The target is a DUF6917 domain-containing protein from Paenibacillus.

Target sequence: MSRDPYAQGLITFDPFVERKSVAGRIVTVLDGKLDNRGIELIHARSRVLQKHEIHELIISFETDPAPGKRVDRIGYVGFFEVHEGGVIVSGDRIRIADKWSGTIAGFDETHVPNHINIVVCGDLNQTGLELGLRVGDMVQIGDGRNIGDGMQTRRCAQSGAGGGSDDRNA

Starting minibinder sequence: MIVIDIHVGGAEIKLIGEKSEELSEEEKEELFEELKERLEEVFEEKGVPEEFRRIVRQAVKQLGKWAIEKNYKVEVS

Modelled complex:
Amino acid sequence: MSRDPYAQGLITFDPFVERKSVAGRIVTVLDGKLDNRGIELIHARSRVLQKHEIHELIISFETDPAPGKRVDRIGYVGFFEVHEGGVIVSGDRIRIADKWSGTIAGFDETHVPNHINIVVCGDLNQTGLELGLRVGDMVQIGDGRNIGDGMQTRRCAQSGAGGGSDDRNA
Amino acid sequence: MIVIDIHVGGAEIKLIGEKSEELSEEEKEELFEELKERLEEVFEEKGVPEEFRRIVRQAVKQLGKWAIEKNYKVEVS
């Protein structure tokens, strides 16, 4: 089989250091939308989630939500309990029960040290109830299988930062 | 301990749960009813606009029930 210079080990990134997926289960299912939530996504791009922590999922209906940006249009999804802890990063993929998938847009912190709002975005602008979620549904977050993810454009990840994102009030 | 901050409409509502290892089913029912009553009082005390109360009820009731079933004594403020 032919080998090119890339495959001969001139430069390699070894994926053995990839982050493990974070996993949890839905503990509430919410049904509500707001056009004026007033979330200021923090600039920090990562958070450590520990097993048994409870965190909220919120879908941003903005076109290009990102760290440091304001999010007003949202759908409430629900809270989930962490079962497999780890680090989550803005831009990670998230899947909820095969009923919704998307990308972490950023985080909204509270005064509570072990609880955060995880703001996500994707193609479906719906609430947890509209998505048909149920208590016990799986939540999975990570990027461990896709090292080349930076080459694929995601609506709510880095693609909006360079493209003059349209959050309808830009 | 569980501390969850629900921020909506300019108001901040906290759900606090302290682990207990011995809640009977009767105690769980009493805690849940008390939680619901206290939530309505908190809405009035903090002046939570009516349009936001439904989503907060959904969140607090579901989280409270979940926590109580895991033997947490819950309060809202």

All structures and binding effects here are computed estimates that experiments would have to confirm.

Problem 1. Would you expect Lys14→Ser with Trp66→Phe to help this binder engage the target?

Solution. No, predicted engagement seems unaffected, and neither edit is kept. Ser14 gives up a faint contact with target Val112. On the second helix, Trp66 lay against target Val27, Ile54 and Glu81, whereas the smaller Phe66 meets Leu34 and Arg37 in a shifted pose. Binder Arg54 also loses its salt bridge to target Asp31.

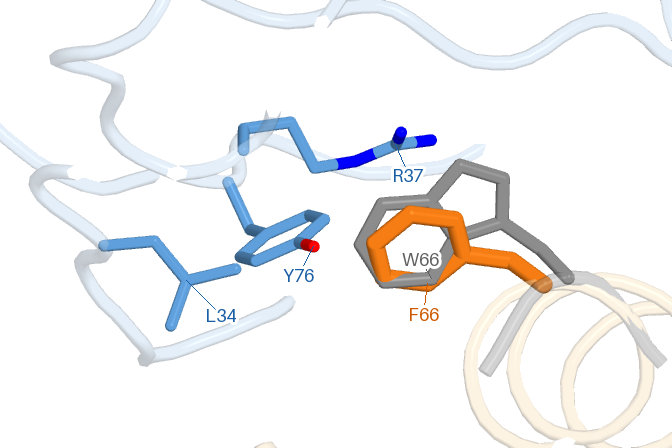
Trp66→Phe near target Leu34, Arg37 and Tyr76, with the old binder laid onto the new pose (old side chain gray, new orange, target residues blue). These views use one predicted model apiece and draw its polar contacts as dashes; the text goes by what most predictions agree on, which may be fewer bonds.

Problem 2. Would the variant with Glu12→Ser and Lys14→Arg bind less well than the best design so far?

Solution. No, it should bind about as well, and it is set aside. Both positions lie on the second strand, at the interface's fringe. Ser12 loses a glancing contact with target His111, while Arg14, like lysine, only brushes Val112. A few packing contacts elsewhere lapse without evident cost.

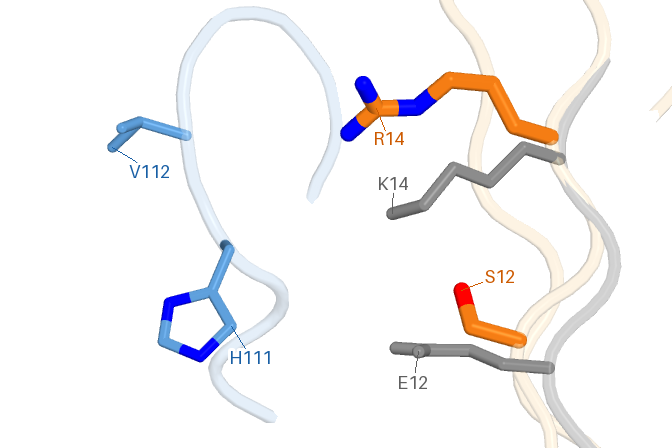
Lys14→Arg and Glu12→Ser beside target His111 and Val112.

Problem 3. What happens to binding if we go with Leu63→Phe and Lys70→Phe?

Solution. Predicted binding gets weaker, with no reliable pose, so both are dropped. On the second helix, Leu63 nestled against target Thr28 and Phe79, while Lys70 grazed Glu81. A rigid ring may crowd the leucine's site, though either edit could be responsible.

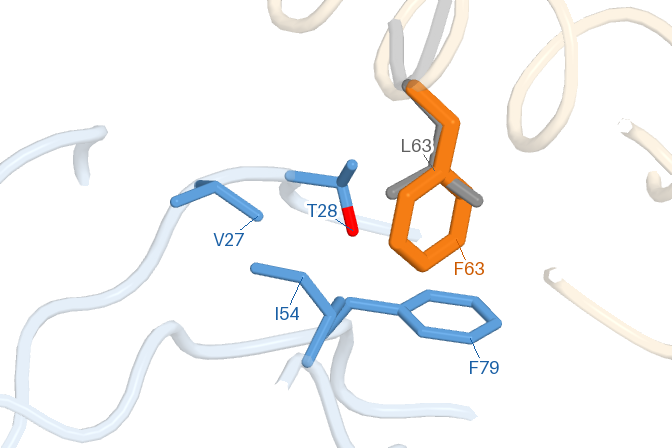
Leu63→Phe laid onto the earlier pose, among target Val27, Thr28, Ile54 and Phe79.

Problem 4. Is complex formation favoured or disfavoured by Arg54→Ile with Gln62→Met?

Solution. Disfavoured, the prediction says, and no convincing pose emerges. Binder Arg54 formed a salt bridge and a hydrogen bond with target Asp31, and Gln62 hydrogen-bonded to the backbone of target Val29. Nonpolar replacements cannot supply these links from helix to target loop, which probably explains the loss. Neither is kept.

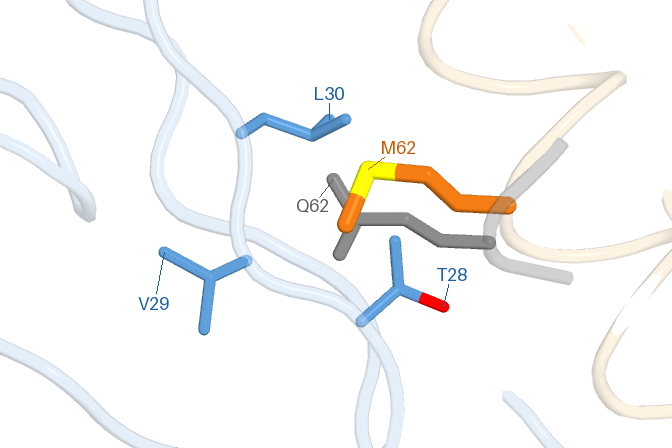
Gln62→Met beside target Thr28, Val29 and Leu30.

Problem 5. What would you expect if His7→Gln and Gln62→Met were applied to the binder?

Solution. Expect weaker binding, with no dependable pose, so the starting design stays. His7, on the first strand, hydrogen-bonded to target Arg37 through its backbone, which glutamine could also do. Suspicion falls on Met62, shared with the previous trial, although it is never tested alone.

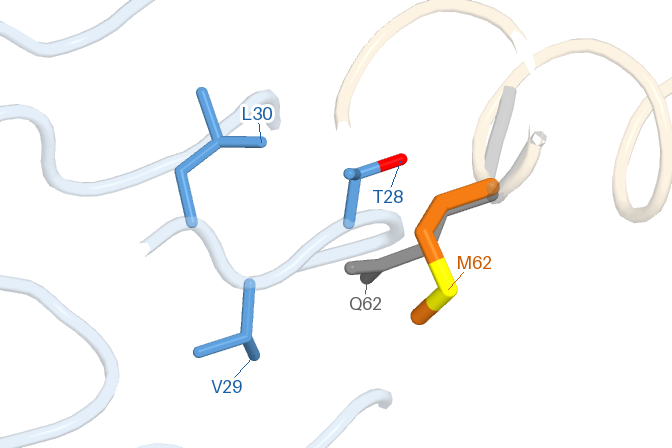
Gln62→Met against target Thr28, Val29 and Leu30.

Problem 6. Would you expect His7→Asn with Leu63→Ser to help engagement?

Solution. No, the pair should hinder it and is discarded. The complex cannot be placed reliably. Asparagine retains the backbone that bonded to target Arg37, but small, polar serine seems a poor substitute for leucine against target Thr28 and Phe79.

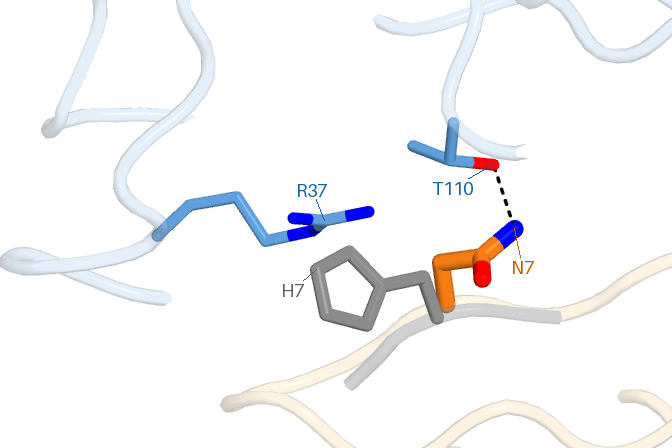
His7→Asn near target Arg37 and Thr110.

Problem 7. Would the variant with Val3→Ile and Asp5→Pro bind less well than the best design so far?

Solution. No, it is predicted to bind better, and both edits carry forward. On the first strand, Ile3 keeps valine's contact with target Val112. Pro5 keeps aspartate's contacts with target Thr110 and Val112 and adds His115, which binder Ile4 releases. A compact, uncharged ring plausibly suits this patch, though Ile3 may share the credit.

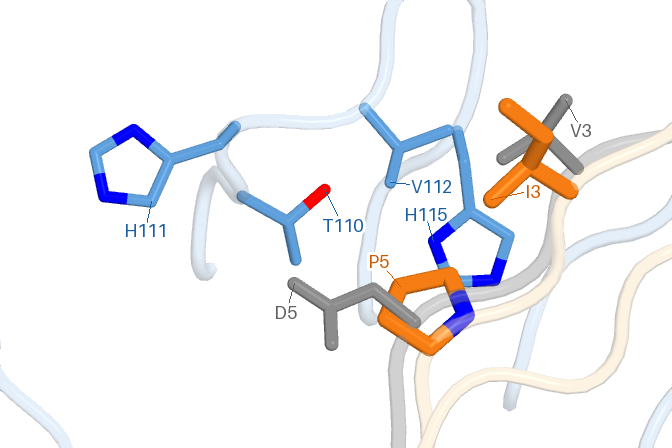
Asp5→Pro and Val3→Ile beside target Thr110, His111, Val112 and His115.

Problem 8. What happens to binding with Ile4→Arg and Lys70→Tyr?

Solution. Predicted binding gets much weaker, no credible pose remains, and both are dropped. Ile4, on the first strand, rested on target Ile54 and Phe79, where burying a charge is probably costly. Lys70 only skimmed target Glu81, but an aromatic there also featured in trial 3, so it may contribute.

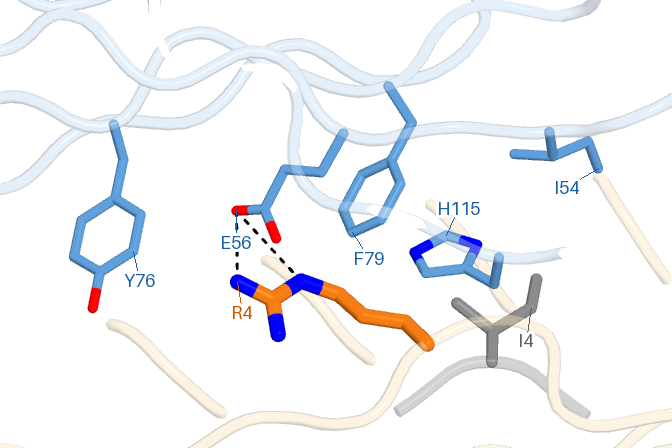
Ile4→Arg among target Ile54, Glu56, Tyr76, Phe79 and His115.

Problem 9. Is complex formation favoured or disfavoured by Gly9→Pro with Phe52→Ile?

Solution. Strongly favoured in the model, and both edits stay. Gly9 had no lasting target contact, whereas Pro9 sits against target Leu34 and Arg37 and may stiffen its own loop. On the second helix, Ile52 retains phenylalanine's contact with Leu34. Binder His7 also gains a hydrogen bond to target Asn117, and binder Ile55 reaches target Gly32.

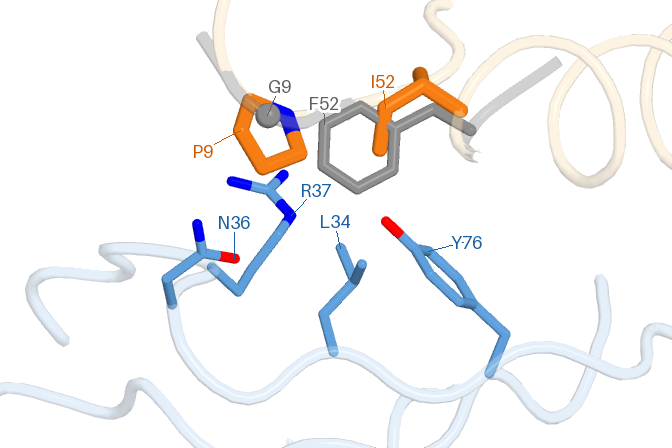
Gly9→Pro and Phe52→Ile near target Leu34, Asn36, Arg37 and Tyr76.

Problem 10. What would you expect from Pro9→Gln with Ile52→Leu?

Solution. Expect weaker binding, so neither is adopted. Gln9 exchanges proline's packing on target Leu34 and Arg37 for a hydrogen bond to Asn36, while Leu52 still meets Leu34. Binder His7 loses its bond to target Asn117. Together with the previous trial, this suggests that proline's snug fit outweighs an added polar link.

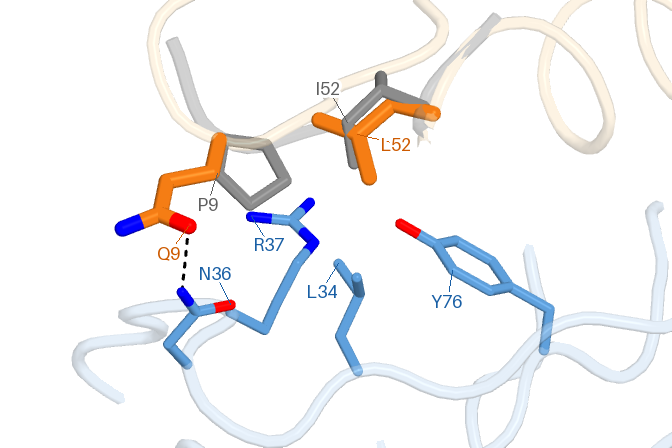
Pro9→Gln and Ile52→Leu near target Leu34, Asn36, Arg37 and Tyr76.

Problem 11. Would you expect Lys14→Arg with Phe43→Leu to help engagement?

Solution. Yes, they should help, and both carry forward. Arg14 brushes target His111 as well as Val112, while position 43, on the first helix, has no persistent target contact before or after. Binder Ile52 even loosens from target Leu34. The contacts do not explain this gain, and Arg14 brought no evident benefit in trial 2.

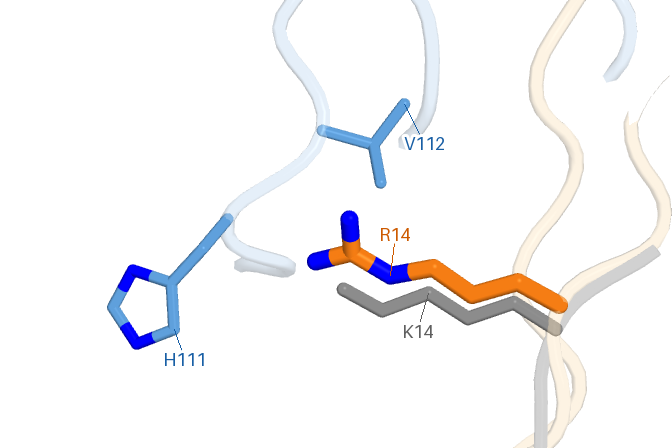
Lys14→Arg beside target His111 and Val112.

Problem 12. Would the variant with His7→Asn and Ile55→Val bind less well than the best design so far?

Solution. Yes, it is predicted to bind less well and is dropped. His7 by now leans on target Thr110 and bonds through its backbone to Tyr76. Asn7 keeps that bond and trades Thr110 for target Ile58, Asn117 and a hydrogen bond to Arg37. On the second helix, Val55 still meets target Gly32 and Tyr76, perhaps less snugly. New contacts evidently do not guarantee improvement.

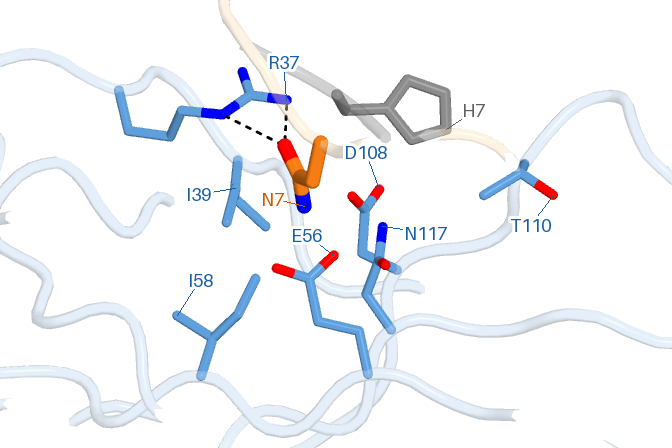
His7→Asn among target residues including Arg37, Ile58, Thr110 and Asn117.

Problem 13. What happens to binding with Pro5→Trp and Ile55→Leu?

Solution. Modelled binding gets much weaker, so neither stays. Trp5 touches target Val112 and His115 but loses Thr110, suggesting it is too bulky to settle where proline did. Leu55 keeps target Tyr76 and moves from Gly32 to Leu30. Either change in shape could contribute.

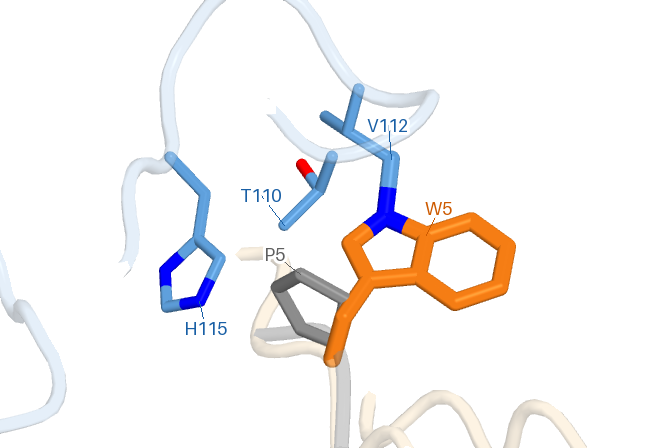
Pro5→Trp beside target Thr110, Val112 and His115.

Problem 14. Is complex formation favoured or disfavoured by Pro5→Asn with Gln62→Asp?

Solution. Strongly disfavoured in the prediction, with no trustworthy pose, and both are discarded. Asn5 puts a polar amide where proline fitted against target Thr110, Val112 and His115. Asp62 is shorter than glutamine and, like methionine, lacks its side-chain hydrogen-bond donor, so the link to target Val29 probably breaks.

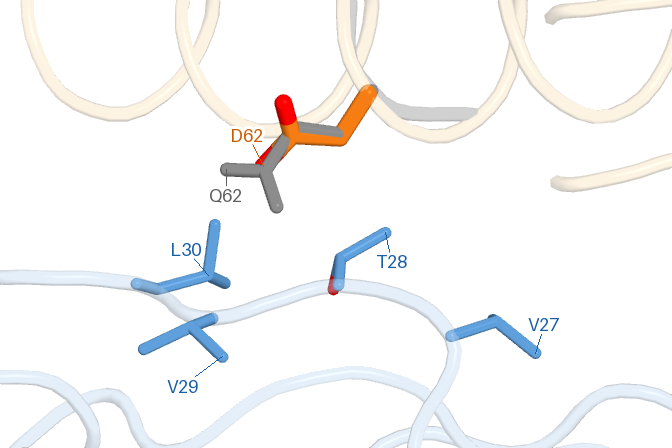
Gln62→Asp laid onto the earlier pose, beside target Val27, Thr28, Val29 and Leu30.

Problem 15. What would you expect from Pro49→Lys with Ile52→Tyr?

Solution. Expect stronger binding, and both edits are kept. Loop position 49 makes no lasting target contact either way. Ile52 had only grazed target Leu34, whereas Tyr52 lies against it and hydrogen-bonds to Asn36. Binder Ile55 shifts from target Gly32 to Leu30. Tyrosine's ring and hydroxyl are the likelier source of the gain, although Lys49 could act indirectly.

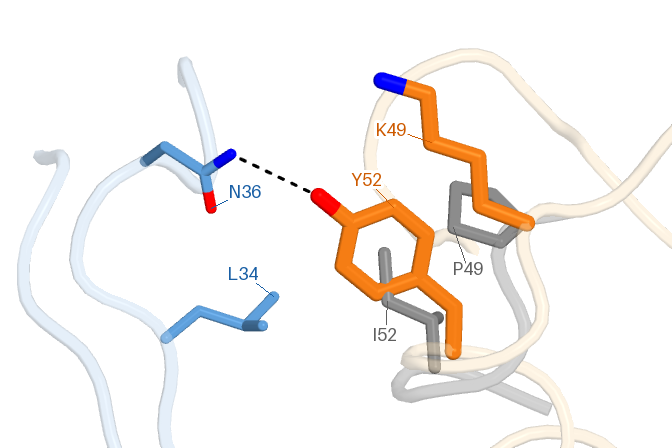
Ile52→Tyr and Pro49→Lys, with target Leu34 and Asn36.

This last variant is the best overall, with a confidently modelled interface and far better predicted binding than the start. It carries Val3→Ile, Asp5→Pro, Gly9→Pro, Lys14→Arg, Phe43→Leu, Pro49→Lys and Phe52→Tyr.

Final sequence: MIIIPIHVPGAEIRLIGEKSEELSEEEKEELFEELKERLEEVLEEKGVKEEYRRIVRQAVKQLGKWAIEKNYKVEVS

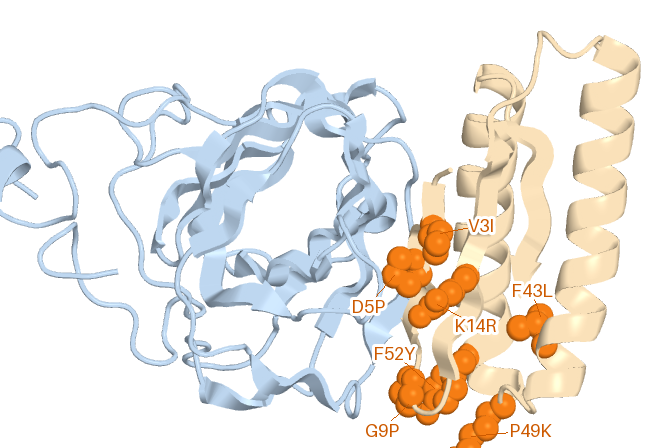
The final complex, with the target pale blue, the binder pale orange and side chains that differ from the start as orange spheres.

The predictions favour a binder whose first strand offers compact nonpolar side chains: Ile3 and Pro5 around target Val112, and Ile4 and Ile6 against target Phe79. Binder His7 bonds through its backbone to target Tyr76, while Pro9 and Tyr52 cover target Leu34 and Asn36. On the second helix, the predictions favour keeping the hydrogen-bond donors Arg54, Gln58 and Gln62 facing the target loop from Val29 to Asp31, with hydrophobic support from binder Ile55, Leu63 and Trp66.

Because edits came in pairs, individual lessons remain inferences. The predictions argue against a charge at binder position 4, a bulky or polar residue at 5, glutamine at 9, a ring or serine at 63, and removing the donors at 54 or 62.